# A helical minibinder against an acyl dehydratase

The target is an acyl dehydratase from Tepidamorphaceae, or possibly one domain of it.

Target sequence: MREAVEYRGPRLAVGEFEALVGCRIGASRWITVDQATIDTFADLTGDHQFIHVDPDRARATPFGTTIAHGFLTLSLMGGLATEIMPQLAGAKLSINYGFDRLRFVAPVRSGARVRSVLGLKALDTGRPDFIECLFDASLEIEDEAKPAIVADWRTRAYL

Starting binder, 65 residues: GYSPETLKRIAEYRQAIGELEQAISDLKAEAAEADGEDRDDINAEIEWIQAWLDWYKEELAKALS

Here is the predicted structure of the unmutated complex.
Amino acid sequence: MREAVEYRGPRLAVGEFEALVGCRIGASRWITVDQATIDTFADLTGDHQFIHVDPDRARATPFGTTIAHGFLTLSLMGGLATEIMPQLAGAKLSINYGFDRLRFVAPVRSGARVRSVLGLKALDTGRPDFIECLFDASLEIEDEAKPAIVADWRTRAYL
Amino acid sequence: GYSPETLKRIAEYRQAIGELEQAISDLKAEAAEADGEDRDDINAEIEWIQAWLDWYKEELAKALS
């Protein structure tokens, strides 16, 4: 079962949503992905590969530091995006439905700053009981040309 | 002779190398079908995986020596 999500971005009528198709919505605040966060995620998930949790050994790798788990960066992208994701006026429930496409493009080094960036790629209003959004989502890394994540993110807002 | 610990490390490095080589091969095939920004993103991913692969190959060579 897909979990409900509370979005805190602007509350929009369906026509305002339609006007956003093809447009950038916005960007979240920046956060720092520190070693303590990475270690906590490692403990939570059981993924203690040295590249995530062993700074001394990671220093000798091409990354030069530990790096965040790909799934940690995905989780952070989702959480940050809730701050800017628009809400359908009158909706009782919003659902994170899944991803049509998800790519881990660049590593996130310990200490790097990241933010979520959203655009609205497509909108389906053909059903009376929900609208379906396809977001153009990315997790940007401060001062880097390539993002950590690019994704086509599908959500539904039920009336 | 290699110690049991060294044999395990060699096996782990060889497995990682095989997986990374397969990932690069798959990504190159995907890049060939992509264009524009999508191709650039895939190529950036390939660059990082290649750096990781090169590091594992160096570590394997050290373990075998």

The site runs from the target's strand arginines R101 and R103, past V105, P107 and K146 in nearby loops, to a largely nonpolar patch formed by F50, I51, T61, P62 and F63. The starting binder lays its second helix along this surface, with acidic residues facing the basic ones and tryptophans over the patch.

The structures and binding outcomes here are computational estimates, and none has been measured. Each mutant is built from the best design so far, the current lead, and compared with it. Mutations always refer to binder residues.

## The basic strand and the nonpolar patch

With E30→D, D40→R, A44→L and E45→G, predicted affinity falls sharply. In the starting design, E30 and E45 form salt bridges with target R103, A44 rests against target K146, and D40 grazes that lysine. The mutant cannot be placed reliably on the target. Shortening one acid, removing another and bringing positive charge near K146 could each hurt, and glycine also tends to destabilize helices. The starting design remains the current lead.

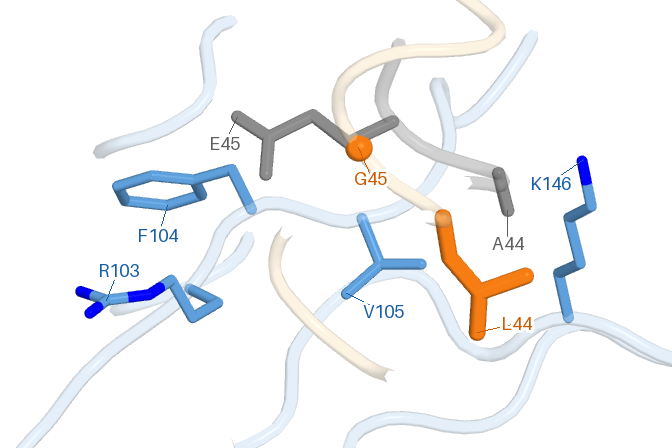
A44→L and E45→G near target R103, F104, V105 and K146, with old side chains gray, new ones orange and target residues blue. Each close-up shows one of several predicted models, with close polar atoms joined by dashes; the text counts only contacts that most of the models share.

As a variant of the current lead, W52→F is predicted to be a stronger binder. Phenylalanine touches the same target residues as tryptophan did (F50, I51, T61 and F63), while binder W55 gains packing against target A60. The smaller ring may fill the patch adequately and let its neighbor settle closer. F52 is carried forward.

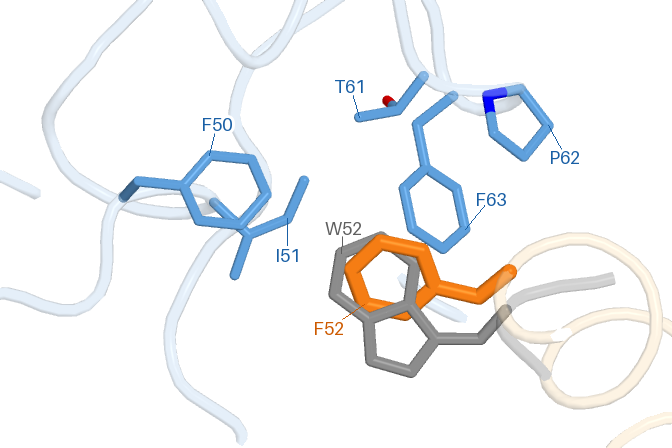
W52→F beside target F50, I51, T61, P62 and F63.

With the current lead as the baseline, D38→E, D40→Y, D41→Y and E45→Q raise predicted affinity. The longer E38 reaches target R103 as well as R101. Y40 packs against target K146, which D40 only brushed. Y41 gives up a salt bridge to K146 but extends its packing from target V105 to P147 and V150, and binder E47 now pairs with the lysine. Q45 trades its salt bridge to target R103 for a hydrogen bond, lies against R103, F104 and V105, and hydrogen bonds to the F104 backbone.

This stretch of target offers nonpolar surface between its charges, which tyrosine can plausibly cover better than a short acid. No single mutation can take the credit, and all four enter the current lead.

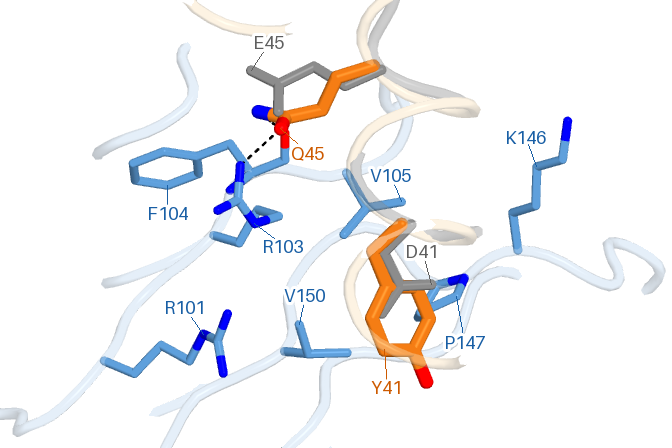
D41→Y and E45→Q among target R101, R103, F104, V105, K146, P147 and V150.

The R9→E, Y41→D, Q45→E mutant loses affinity in the prediction. R9 lay against target R57 despite their like charges, and E9 finds no lasting contact, so an opposite charge does not guarantee a salt bridge. D41 keeps only target V105. E45 regains its salt bridge to target R103 but loses its packing and backbone hydrogen bond, while E38 lets go of R103. The current lead stands.

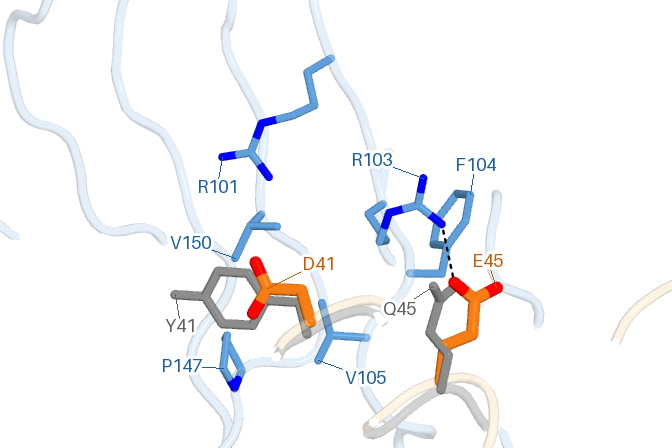
Y41→D and Q45→E with target R101, R103, F104, V105, P147 and V150.

The thing to know about E38→D, Y40→D, Y41→D and F52→Y is that together they weaken the modelled interaction. D38 reaches only target R101, D40 hardly meets K146, and D41 swaps P147 and V150 for a salt bridge to K146, while binder E47 loses its own. Q45 packs less widely too. Y52 loses target F50, perhaps because its hydroxyl fits poorly in a nonpolar setting. The recovered salt bridge seems not to make up for these losses, and the mutant is dropped.

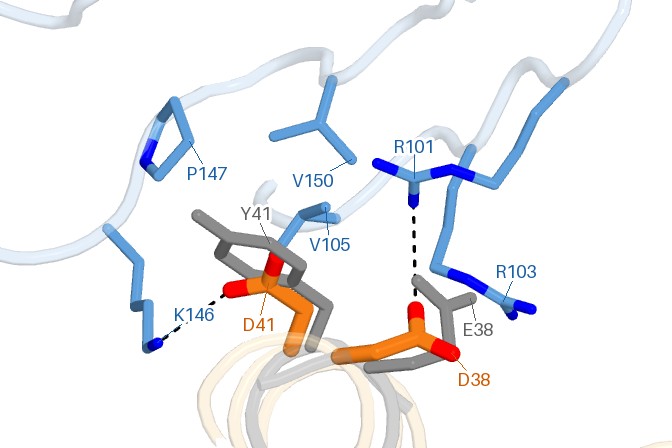
Y41→D and E38→D near target R101, R103, V105, K146, P147 and V150.

With Q45→E alone, predicted affinity stays about where it was. A salt bridge to target R103 replaces glutamine's hydrogen bonds and its packing on R103, F104 and V105, apparently an even trade. This suggests that the earlier mutant containing Q45→E suffered mainly from R9→E, Y41→D or both. The current lead keeps Q45.

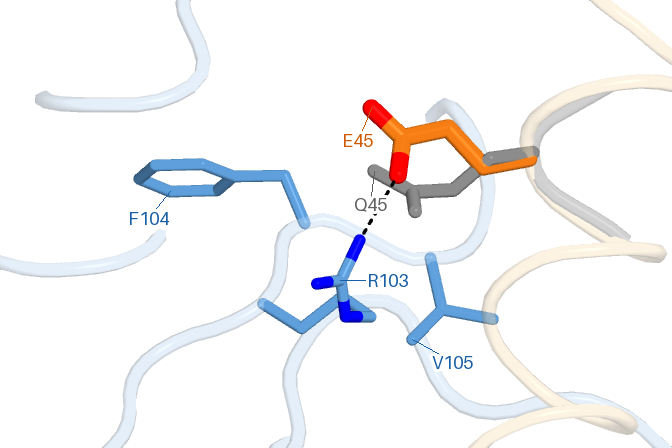
Q45→E beside target R103, F104 and V105.

As a variant of the current lead, the combination of E38→D, A44→G and F52→L is predicted to be a weaker binder. Each side chain shrinks and loses contact. D38 misses target R103, and G44 only skims V105 and K146, where alanine sat against the lysine. L52 brushes target P62 and F63 without the ring's packing on F50 and I51, so being hydrophobic may not be enough here. None is retained.

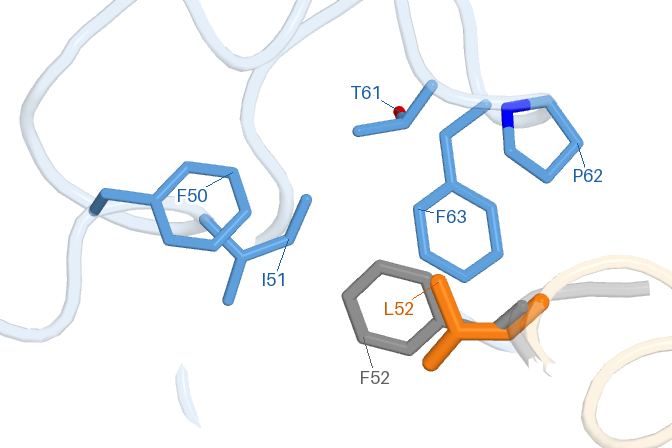
F52→L beside target F50, I51, T61, P62 and F63.

Taking the current lead as the baseline, R9→E, E38→D, Y41→D and F52→L lower predicted affinity greatly. Position 9 leaves target R57, D41 keeps V105 and V150 but loses P147, and L52 again makes only glancing contact. D38 bridges both target arginines this time, so aspartate's shorter reach is not a consistent handicap. Removing two aromatic rings is a plausible cause, and the mutant is set aside.

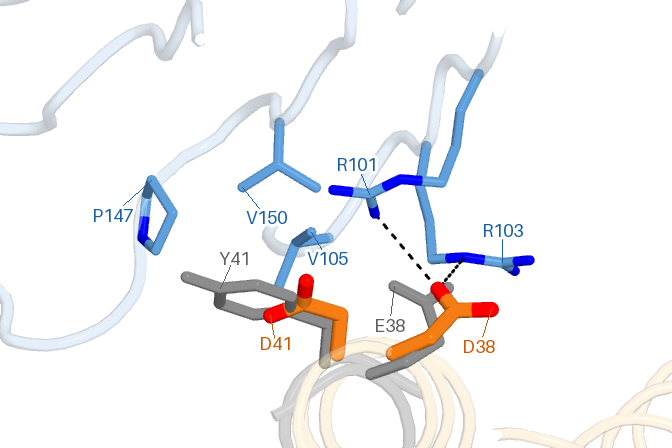
Y41→D and E38→D with target R101, R103, V105, P147 and V150.

The Y41→D, F52→Y, K57→Q mutant loses much of its predicted affinity. D41 holds only target V105, and Y52 again misses target F50. Binder position 57 has no stable contact with either side chain. The first two mutations cost less in an earlier combination, and the contacts do not explain the difference. The current lead is unchanged.

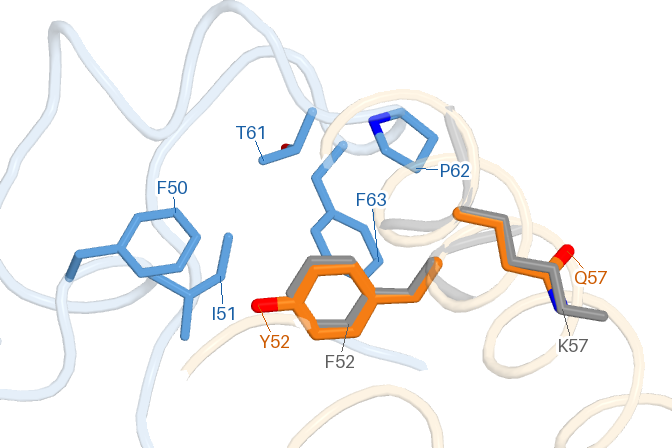
F52→Y and K57→Q, shown with target F50, I51, T61, P62 and F63.

## The arginine contacts and the surrounding helices

The thing to know about R9→T, L27→Y, E38→D and I42→M is that they greatly weaken the predicted interaction. D38 keeps both salt bridges and M42 still packs on target R103. However, T9 leaves target R57, and Y27 loses leucine's light touch on R103. Unmutated binder residues suffer too: E12 loses its salt bridge to R57, E30 its bridge to R103, and Q45 its hydrogen bond to R103. The helices may have shifted, and the mutant is discarded.

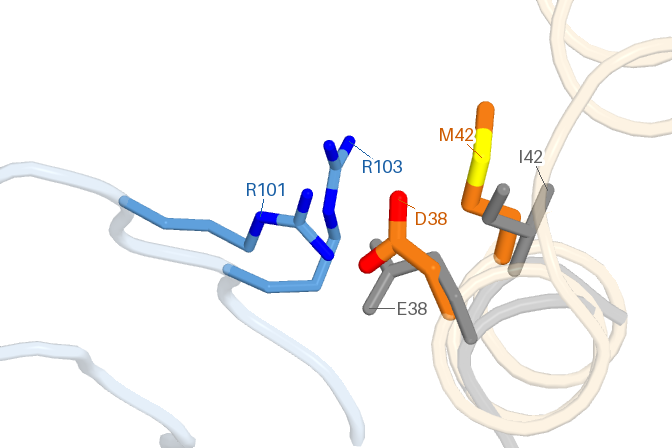
E38→D and I42→M beside target R101 and R103.

With R9→P, L27→I and E38→V, predicted affinity drops steeply. No dependable binding arrangement emerges, so there are no new contacts to read. Valine cannot reproduce E38's salt bridges to target R101 and R103, and proline may disrupt the first helix where R9 met target R57. The role of position 27, which only grazed R103, is unclear. The current lead stays.

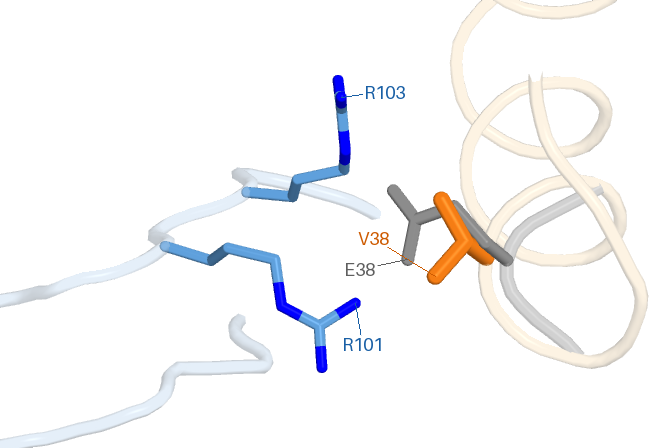
E38→V near target R101 and R103.

As a variant of the current lead, G36→P is expected to bind about equally well. Neither residue makes steady contact with the target. Position 36 is near the start of the second helix, where proline is often tolerated because the first turn does not need its backbone NH for a helical hydrogen bond. G36 is retained.

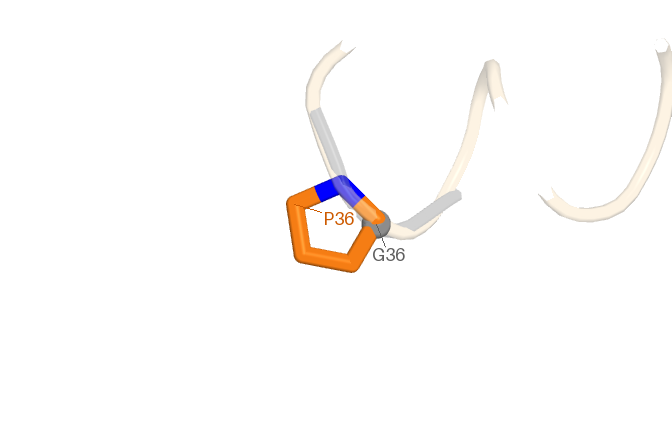
G36→P, with no target residue close enough to draw.

Relative to the current lead, E12→T, L27→K, E38→Q and W55→S lower predicted affinity severely. The mutant's placement on the target is uncertain. It lacks the acids that paired with target R57, R101 and R103, and adds a positive charge near R103. Serine also cannot cover target F50, A60, T61 and P62 as W55 did while hydrogen bonding to the A60 backbone. Any of these could contribute, and none is kept.

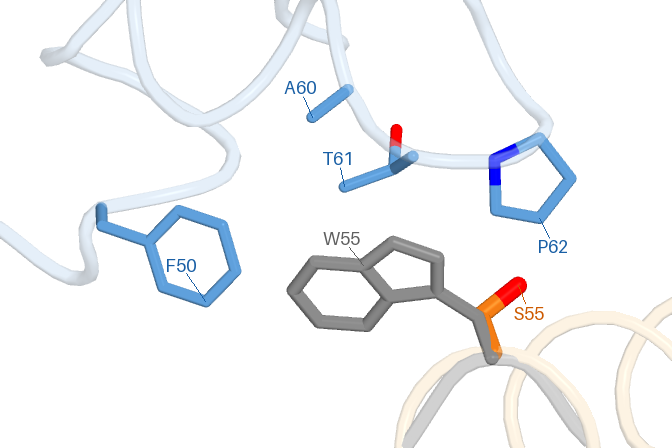
W55→S with target F50, A60, T61 and P62, the mutant being laid onto the earlier design's pose.

The P4→E mutant keeps roughly the same predicted affinity. This position, early in the first helix, has no persistent target contact before or after, which fits the outcome. P4 stays in the current lead.

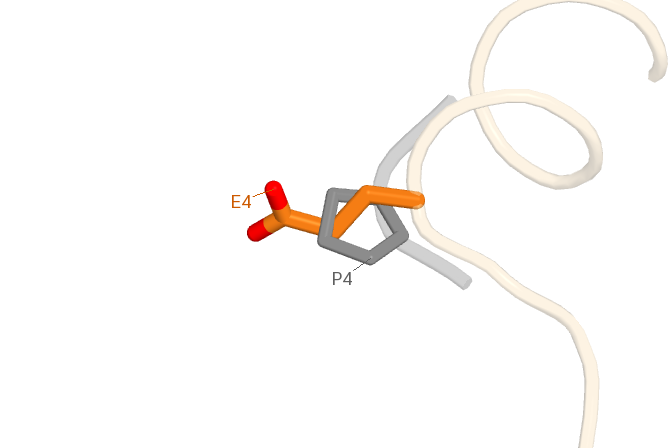
P4→E, with no target residue near enough to show.

The thing to know about I42→Q is that it weakens the modelled interaction drastically. I42 packs on target R103, whereas Q42 makes no steady contact. Binder E30 also loses its salt bridge to R103, and Q45 loses both its hydrogen bond to that arginine and its packing against it. Arginine has a nonpolar stem, and isoleucine probably supports it so that the charged tip meets its partners. Methionine preserved the packing earlier, though in a mutant that fared poorly. I42 is kept.

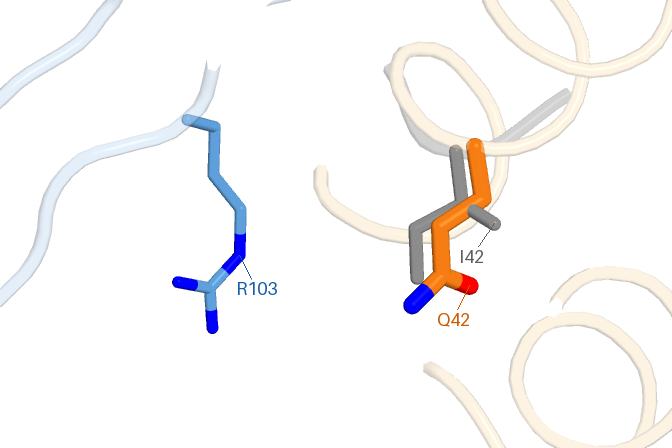
I42→Q beside target R103.

With E38→L, A44→G, W48→E and Y56→L, predicted affinity falls a long way. The mutant has no credible modelled position on the target. In the current lead, W48 packs on target F63 and P107 and hydrogen bonds to the V105 backbone, so glutamate would put a charge against nonpolar surface. E38's salt bridges, A44's methyl against target K146 and the ring of Y56 that brushed target F50 also go. Their separate costs are unknown, and the current lead holds.

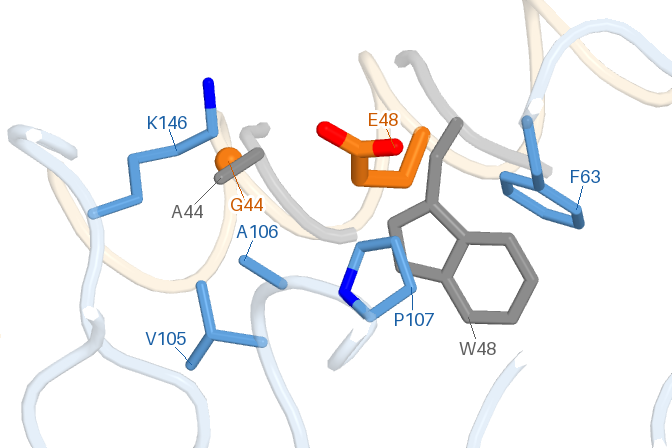
W48→E and A44→G near target F63, V105, A106, P107 and K146.

As a variant of the current lead, the combination of E5→K, K8→R and I49→K is predicted to be a stronger binder. None of these positions contacts the target steadily before or after, so the contacts do not explain the gain. An effect on the binder's own fold or overall charge is possible. All three mutations are carried forward.

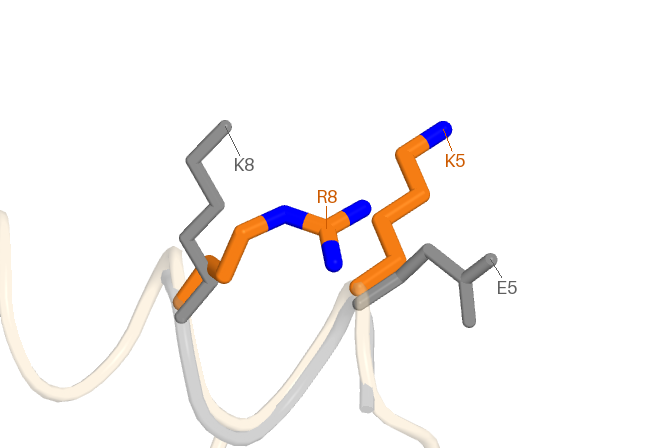
E5→K and K8→R, with no target residue close enough to draw.

## The whole interface

That last mutant is the best design overall, with a confidently modelled interface and far stronger predicted binding than the start. It carries E5→K, K8→R, D38→E, D40→Y, D41→Y, E45→Q, I49→K and W52→F.

Final binder: GYSPKTLRRIAEYRQAIGELEQAISDLKAEAAEADGEERYYINAQIEWKQAFLDWYKEELAKALS

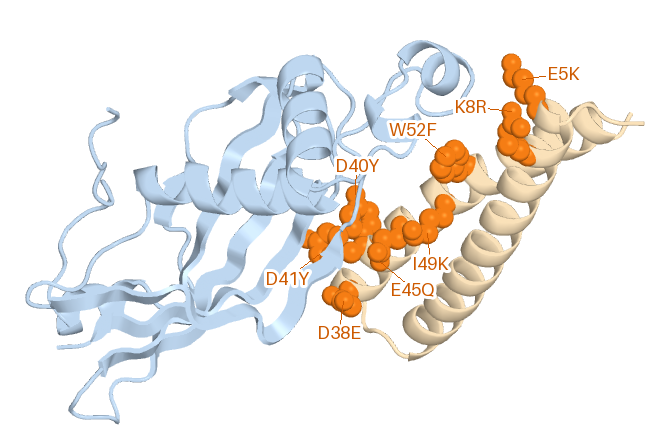
The final complex, with the target pale blue, the binder pale orange and side chains that differ from the start as orange spheres.

The predictions favor aromatic rings at binder positions 48, 52 and 55, covering the target from F50 and I51 through A60 to F63 and on to P107. At 52, phenylalanine is preferred to tryptophan, while leucine and tyrosine appear only in mutants with lower predicted affinity. Tyrosines at 40 and 41 seem to suit target K146, V105, P147 and V150 better than aspartates, with A44 and E47 also meeting the lysine.

Around target R103, the predictions favor nonpolar support from I42, glutamine or glutamate at 45, and acids at 30 and 38, the latter also reaching R101. Binder R9 and E12 meet target R57 and are worth keeping. The clearest thing to avoid is glutamine at 42. On the less direct evidence of combined mutations, the predictions also disfavor glycine at 44 or 45, proline at 9, loss of the acid at 38, and replacing the interface rings with small or charged side chains.